# Reading an antibody interface with a Burkholderiales transcriptional regulator

The starting design was an antibody Fv that sat against helices and adjoining loops of its target, a transcriptional regulator from Burkholderiales.

Target sequence: MEKLLAFLNSLPKAERLELVTRCETSEGYLRKAISKRQKLGESLCINLDRESRGAVRCEDLRPDVDWAYLRSTQAPAPAQAPAAGEVDHG

Starting design: VH: EVQLVQSGAEVKKPGSSVKVSCKASGGTSEIYSISWVRQAPGQGLEWMGGIFTGFGVTNYAQKFQGRVTITADESTSTAYMELSSLRSEDTAVYYCARELVIGGLLDSWGQGTLVTVSS VL: NFMLTQPHSVSESPGKTVTISCTRSSGSIGDNYVYWYQQRPGSAPTTVIYRNTNDASGVPDRFSGSIDSSSNSASLTISGLKTEDEADYYCQSYDPSSRSWVFGGGTKLTVL

Folding the sequences together gives this model.
Amino acid sequence: MEKLLAFLNSLPKAERLELVTRCETSEGYLRKAISKRQKLGESLCINLDRESRGAVRCEDLRPDVDWAYLRSTQAPAPAQAPAAGEVDHG
Amino acid sequence: EVQLVQSGAEVKKPGSSVKVSCKASGGTSEIYSISWVRQAPGQGLEWMGGIFTGFGVTNYAQKFQGRVTITADESTSTAYMELSSLRSEDTAVYYCARELVIGGLLDSWGQGTLVTVSS
Amino acid sequence: NFMLTQPHSVSESPGKTVTISCTRSSGSIGDNYVYWYQQRPGSAPTTVIYRNTNDASGVPDRFSGSIDSSSNSASLTISGLKTEDEADYYCQSYDPSSRSWVFGGGTKLTVL
Repeated sequence: MEKLLAFLNSLPKAERLELVTRCETSEGYLRKAISKRQKLGESLCINLDRESRGAVRCEDLRPDVDWAYLRSTQAPAPAQAPAAGEVDHG
Repeated sequence: EVQLVQSGAEVKKPGSSVKVSCKASGGTSEIYSISWVRQAPGQGLEWMGGIFTGFGVTNYAQKFQGRVTITADESTSTAYMELSSLRSEDTAVYYCARELVIGGLLDSWGQGTLVTVSS
Repeated sequence: NFMLTQPHSVSESPGKTVTISCTRSSGSIGDNYVYWYQQRPGSAPTTVIYRNTNDASGVPDRFSGSIDSSSNSASLTISGLKTEDEADYYCQSYDPSSRSWVFGGGTKLTVL
């Protein structure tokens, strides 16, 4: 939760609004949850992890959830590229 | 207004490594996010990876995973990109760019660093 | 993962209007913001459009961006073309599935 507070405070207001809109929440809800040490729902943790590009991880938000188990089950599209160093222009 | 100043051009042999620096000045003392983008001669822009400097979080393009390491030194406001196992196709201009926004606006770019890989 | 496809080149006369397309291969163009960059020869890119439609600071009003969900594309439109607009133009969007930024292949604009 401390990482979430630091991340929110590092963003300009317009970017905080964009983040919470994409996460389907509100800044007021997040700040209330931080202040009252409320547990965030797992879906919201995933959204925050994704939309922050990993600056705030699920493990940071809900260390009591077995994220490692979820990651160990077959991911939909794991990166399997060999370290062959092939160059591909996109 | 932030200015990004990169280290000078380098000539490297295949199999070696290069480390390019990117120093921020003229704005806030902190760098929130720095991306690295390269451009081979006559080619388009290619994103390599980035770092949230205050959090140490890095993301790398799959193509460069295992060969690229991006780091930052907050005390000097400097980000670094190291590319290992160099090949001739790594000859390119390497840019650093600052990301200020959710969604990845690259609003300030360094001047570019030419890295030439030749035997 | 998705690709962004741009025409290799476009050309038009001074004073006219040109549109540069950026077509997304999979998923919806509206799922992630599109950014547009201008790059002159020998120079670093500069932002001209952010978040689909917003002109960047210092960019003339004659530059505009748009999204078309029916063709799954973004467009950069430059009206009142000037010779100084001759440059390469790149679209960019975020792919959250790979935590990667995707650039279009670039479009060379020639003003004749």

All structures and binding effects described here were computed, not measured. Binder residues carry HC or LC for the heavy or light chain, and unprefixed residues belong to the target. Numbering is sequential along each chain.

In CDR-H3, HC I102 lay among F7, L11, E15, E18 and L19, while HC V101 touched E15. From CDR-H2, HC F55 covered A6 and F7. The target's R53 formed a salt bridge with HC E99 and was flanked by HC F52, LC Y94 and LC W101. The light chain also met acidic residues, with LC Y33 hydrogen-bonded to E18, LC R51 paired with E15 and LC R99 with D49.

Each design below was compared with its parent, the best design up to that point.

## The CDR3 loops

Next to the parent, the LC R99G design was predicted to bind far worse. The arginine had formed a salt bridge with D49, despite lying near the like-charged R57. Glycine has no side chain to pair with D49, a plausible cause, although no reliable pose emerged to confirm it.

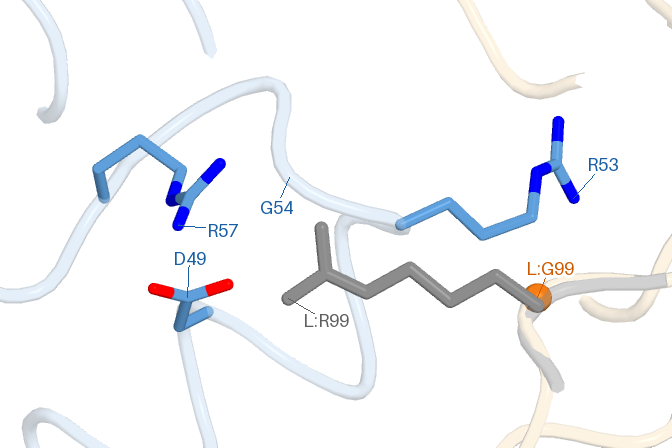
LC R99G is overlaid on the parent's pose near D49, R53 and R57, with the old side chain gray, the new residue orange and target residues blue. Here and below, any dashes link polar atoms that lie close in one sampled model; the text counts only contacts that most of the models share.

With HC I102Y, predicted binding went down. Isoleucine had nestled against F7, L11 and L19 while its backbone hydrogen-bonded to E15. A broad ring with a polar tip may fit that hydrophobic patch poorly, but the design's placement was uncertain.

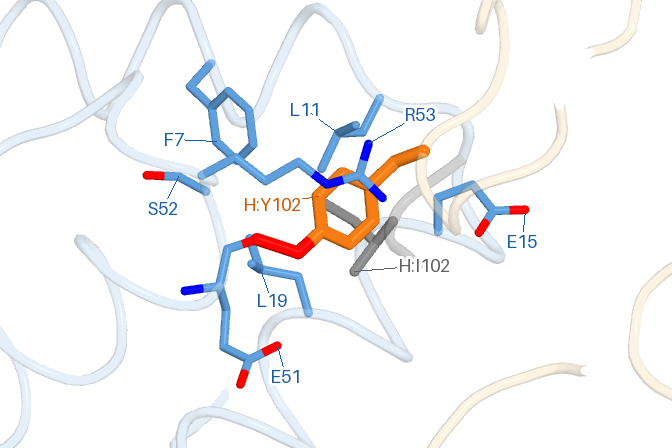
HC I102Y is shown with F7, L11, E15 and L19.

## Across the heavy-chain loops

In the design combining HC I31A and HC S33V, modelled recognition was greatly improved. HC I31 had made no steady contact, whereas alanine rested against S10 and formed a backbone-to-backbone hydrogen bond with it. HC position 33 only grazed R53 before and after. The pose shifted, bringing HC F52 onto F7, HC F55 onto S10 and HC V101 onto L11, while the LC R51 salt bridge to E15 was lost. The smaller alanine may have let the backbones approach, but neither mutation was tested alone. Both were carried forward in the new parent.

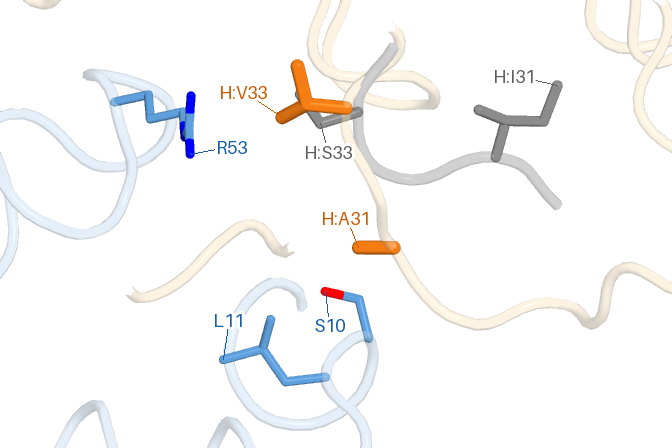
HC I31A and HC S33V appear near S10, L11 and R53, with the old binder overlaid on the new pose.

Against this parent, the design with HC V57L and HC I102W was predicted to bind worse. HC position 57 moved from A55 to G54, and the tryptophan reached F7, S52 and R53 but lacked the backbone bond to E15. The pose shifted and HC A31 left S10, suggesting that added bulk in one loop can cost contacts in another.

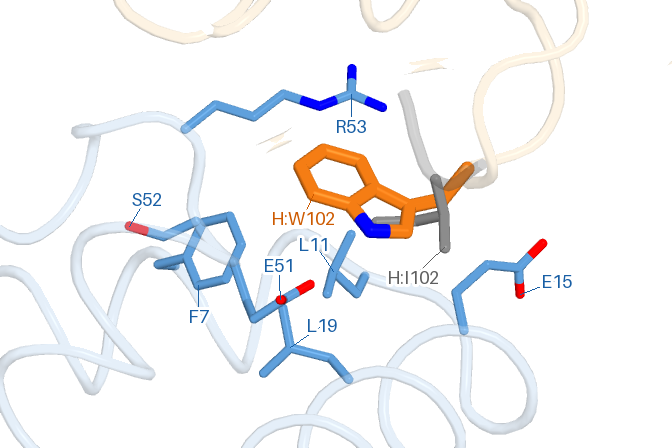
HC I102W appears among F7, L11, L19 and R53, with the old binder overlaid on the new pose.

## CDR-L2 and CDR-H3

Computed binding fell with LC D55R. Neither side chain touched the target steadily. Elsewhere LC Y33 lost its packing against E18 and HC F55 gained contact with A6, but these changes did not clearly explain the cost of reversing the charge.

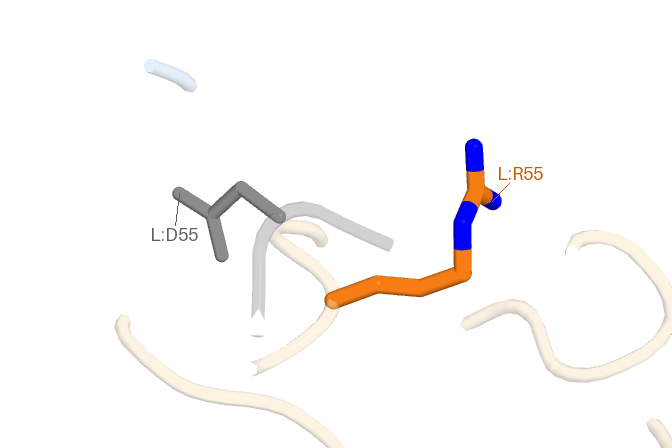
LC D55R is shown with the old binder overlaid on the new pose and no target residue close enough to draw.

In the design with HC G104L and LC R51G, predicted recognition was far poorer than in the parent. The original residues had only brushed R53 and E18, respectively, and no dependable pose was obtained. Removing one glycine and introducing another could have altered loop shapes, but neither mutation could be singled out.

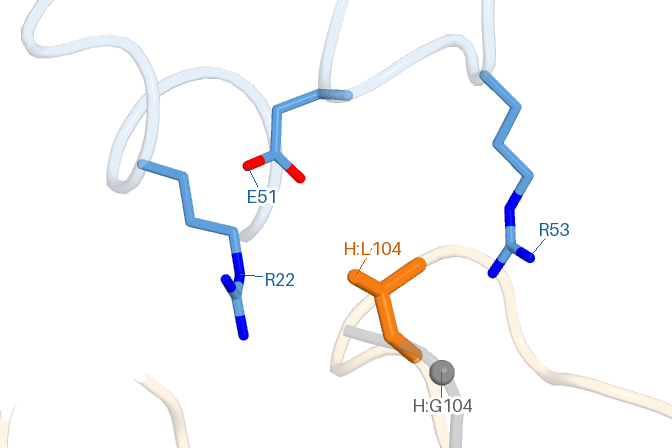
HC G104L is overlaid on the parent's pose near R22, E51 and R53.

## The tip of CDR-H3

Compared with the parent, HC V101I was predicted to bind worse. Like valine, isoleucine contacted F7 and L11 and made backbone hydrogen bonds to E15 and R53. However, HC A31 lost its hold on S10, so even one extra methylene may have nudged the neighbouring loop away.

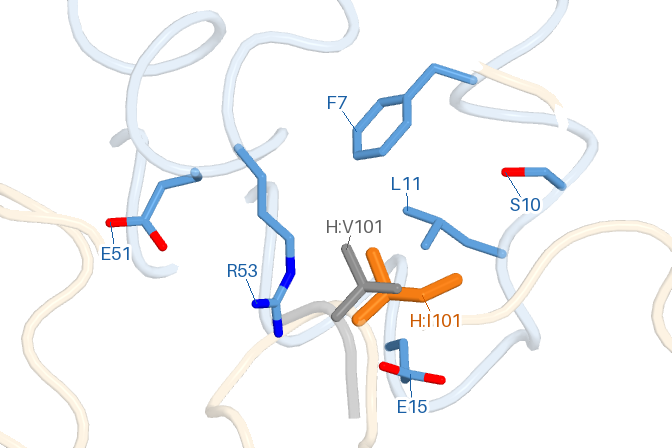
HC V101I is shown with F7, S10, L11, E15 and R53.

With HC V101F and HC I102V together, expected binding dropped sharply. Phenylalanine extended to E51 and S52, but the backbone bonds at its position disappeared, as did the one from HC L100 to R53. The shorter HC V102 lost L11, E51 and its own bond to E15. Wider ring contact apparently could not repay these losses.

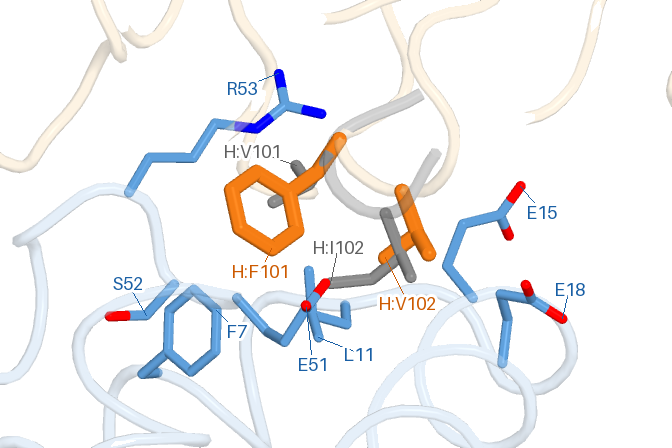
HC V101F and HC I102V are shown with F7, L11, E15, E18 and R53.

In the design pairing HC V101Y with HC G103W, modelled recognition was much poorer. Where glycine had made no steady contact, tryptophan lay along E15, E18, L19 and R22 and hydrogen-bonded to E51. Yet tyrosine gave up F7, L11 and the valine's backbone bonds, touching only E15, and the HC A31 bond to S10 broke. New contacts alone were a poor guide to the outcome.

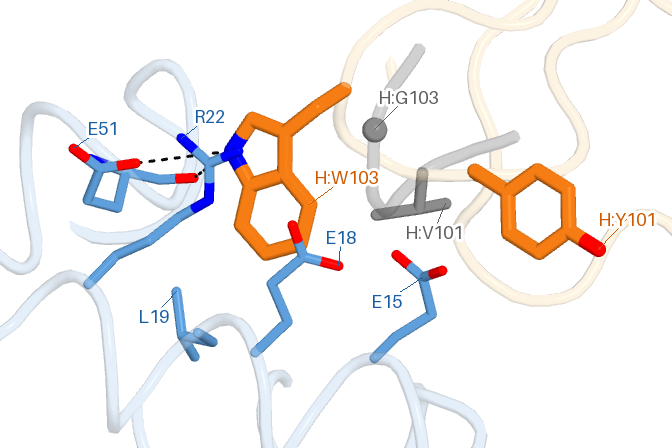
HC V101Y and HC G103W appear near E15, E18, R22 and E51, with the old binder overlaid on the new pose.

Next to the parent, HC V101Y alone was predicted to bind far worse. Tyrosine merely skimmed E15, with none of the valine's hydrophobic contacts or backbone bonds. This mutation was therefore damaging without the tryptophan, probably because the ring could not fit where valine had sat.

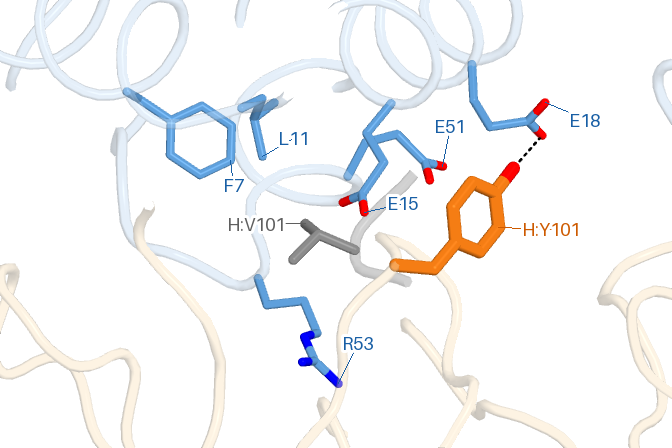
HC V101Y is shown with F7, L11, E15 and R53.

## CDR-L3 beside D49 and R53

Predicted binding fell steeply with LC R99L. Arginine had paired with D49 and leaned against R53, whereas leucine made only glancing contact with R50. Together with the glycine result, this suggested that the position needed arginine's reach and positive charge, which hydrophobic bulk could not replace.

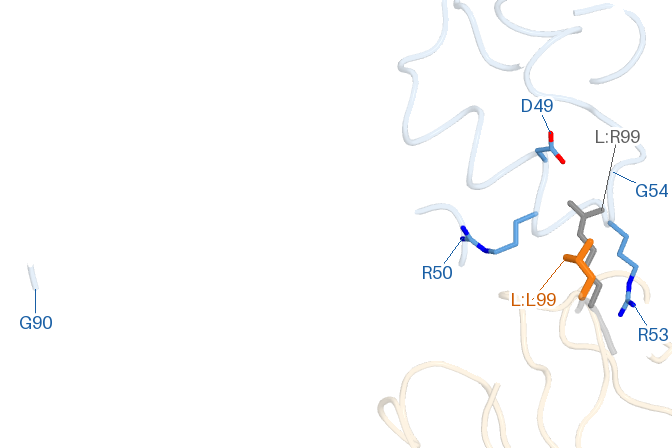
LC R99L is shown with D49, R50 and R53.

In the LC W101T design, computed recognition was improved over the parent. Tryptophan had only grazed R53 in the parent, and threonine made no steady contact. Around it, HC V101 and LC Y94 gained packing against R53, and LC R99 added a hydrogen bond to the D49 backbone, although HC F52 and HC I102 shed some contacts. Removing an underused ring may have let its neighbours settle closer. The mutation was kept, making this design the parent.

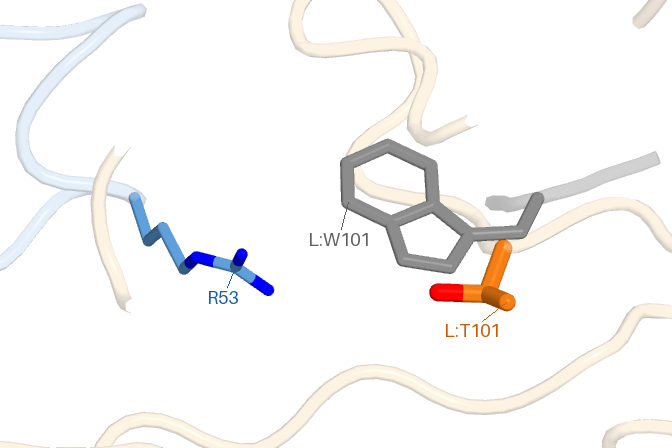
LC W101T is shown beside R53.

## CDR-H2 and CDR-H3

Relative to that parent, HC F52V was predicted to bind far worse. Phenylalanine had spanned F7 and A55, linking a target helix to a target loop. Valine was probably too short to do so, though the design gave no trustworthy pose to inspect.

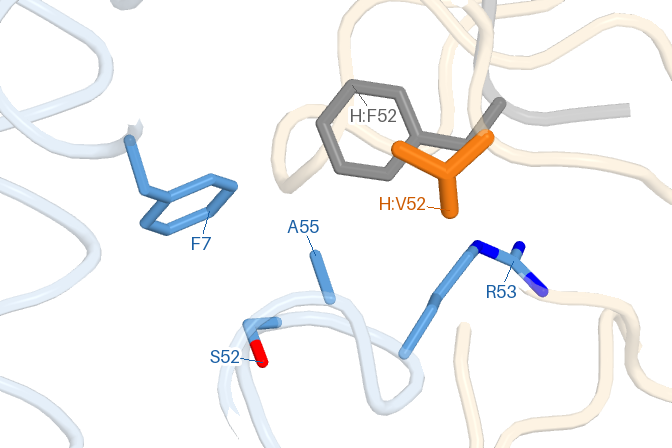
HC F52V is shown with F7, S52, R53 and A55.

With HC G103P, modelled binding went down. Neither residue held a steady target contact, and HC I102 even regained L11, so the contacts did not explain the decline. Proline may have restricted a backbone that needed glycine's freedom.

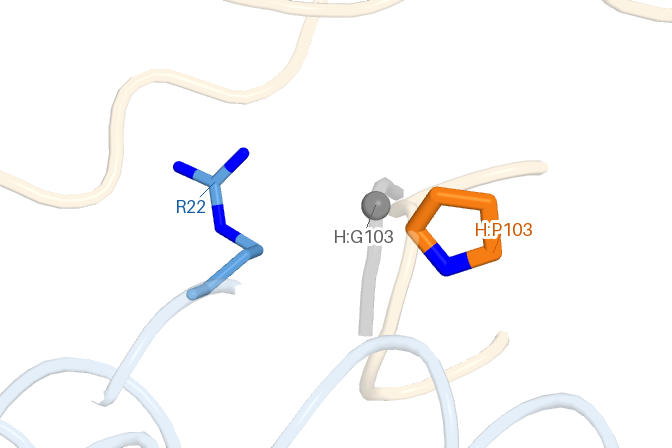
HC G103P is shown near R22.

## The light-chain tyrosines and CDR-H1

In the design with LC Y33N and LC Y94G, predicted recognition was far poorer. Asparagine preserved the hydrogen bond to E18 but not the ring's packing, and glycine lost contact with R53. HC V101 also stopped packing against R53, and LC R99 lost its bond to the D49 backbone. Aromatic surface seemed to matter, though each tyrosine's share remained unknown.

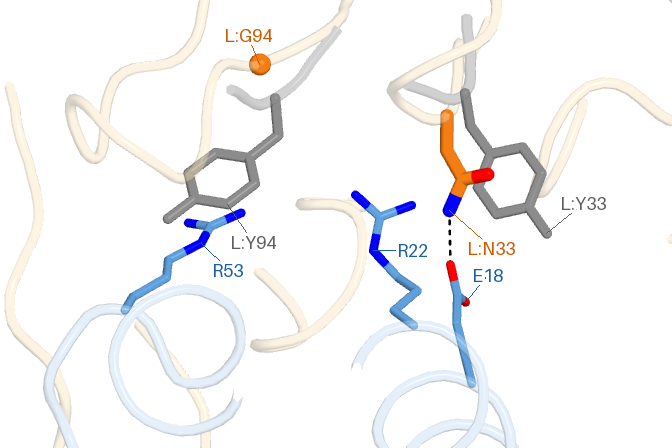
LC Y33N and LC Y94G are shown with E18, R22 and R53.

Next to the parent, HC E30S was predicted to bind about equally well. Both side chains rested against P12, suggesting that this contact required neither glutamate's length nor its charge. The parent was retained.

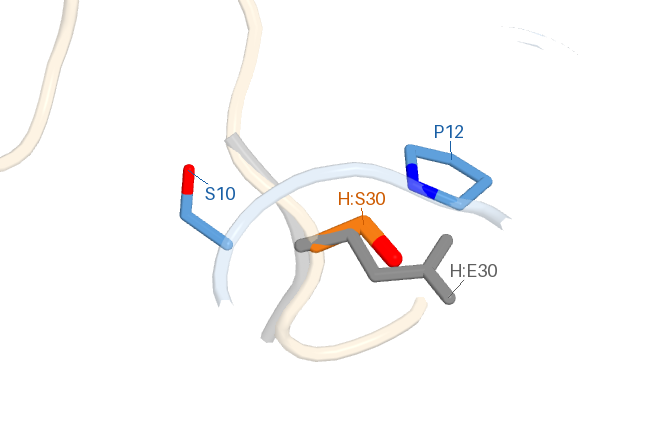
HC E30S is shown with S10 and P12.

## CDR-H3 against L11 and E15

Expected binding dropped greatly with HC I102D. Isoleucine had lain against E15, E18 and L19. Aspartate found a salt bridge with R22, but it lost L19 and the backbone bond to E15, and it placed negative charge beside both glutamates. Repulsion and lost hydrophobic contact probably outweighed the new pairing.

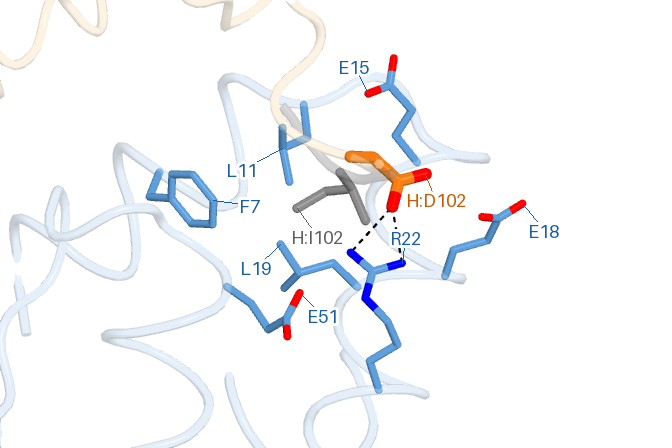
HC I102D is shown with E15, E18, L19 and R22.

In the HC V101K design, modelled recognition was far poorer than in the parent. Lysine kept L11 and the backbone bonds, and added a hydrogen bond to the S10 backbone. However, it no longer packed against F7 or R53, while HC A31 lost S10 and HC E30 lost P12. Like the other larger residues tried here, it seemed to disturb a closely fitted site.

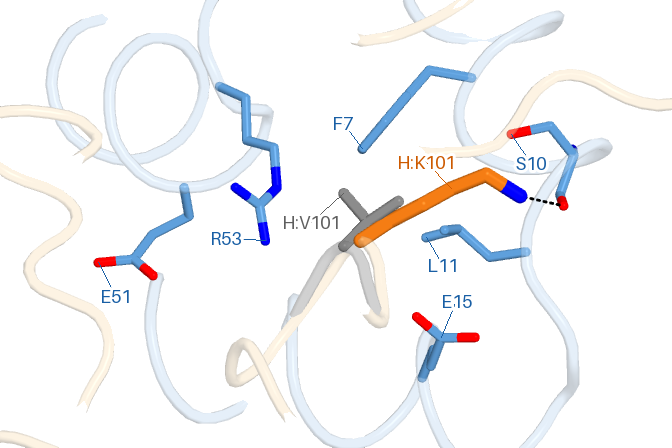
HC V101K is shown with F7, S10, L11, E15 and R53.

## The whole interface

The best design overall carried HC I31A, HC S33V and LC W101T. It was predicted to bind far better than the start, with a confidently modelled interface.

Final design: VH: EVQLVQSGAEVKKPGSSVKVSCKASGGTSEAYVISWVRQAPGQGLEWMGGIFTGFGVTNYAQKFQGRVTITADESTSTAYMELSSLRSEDTAVYYCARELVIGGLLDSWGQGTLVTVSS VL: NFMLTQPHSVSESPGKTVTISCTRSSGSIGDNYVYWYQQRPGSAPTTVIYRNTNDASGVPDRFSGSIDSSSNSASLTISGLKTEDEADYYCQSYDPSSRSTVFGGGTKLTVL

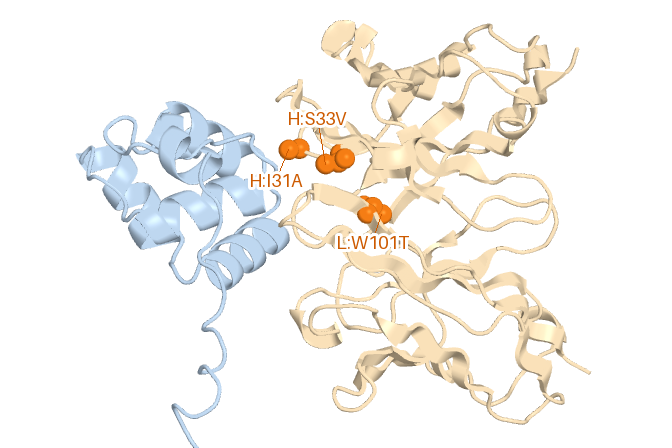
The final complex is shown with the target pale blue, the binder pale orange and the side chains that differ from the start as orange spheres.

The predictions favored a compact, hydrophobic CDR-H3 tip, with valine at HC 101 against F7 and L11, isoleucine at HC 102 against E15, E18 and L19, and the loop's backbone hydrogen-bonded to E15 and R53. Beside it, they preferred alanine at HC 31 together with valine at HC 33, a combination that brought the CDR-H1 backbone to S10.

Around that centre, they favored an aromatic ring at HC 52, the tyrosine pair at LC 33 and LC 94, and arginine at LC 99 facing D49. At LC 101, the smaller threonine did better than tryptophan, while HC 30 tolerated serine. The HC F55 ring and the HC E99 salt bridge to R53 also lined the final interface, though neither was varied.

The predictions argued against enlarging HC 101, putting a ring or a negative charge at HC 102, or removing those aromatic contacts and the LC 99 charge. Designs that replaced the glycines at HC 103 or HC 104 also fared worse, mostly alongside other mutations. Overall, the modelled target favored side chains sized to fill their sites while leaving the backbone hydrogen bonds intact.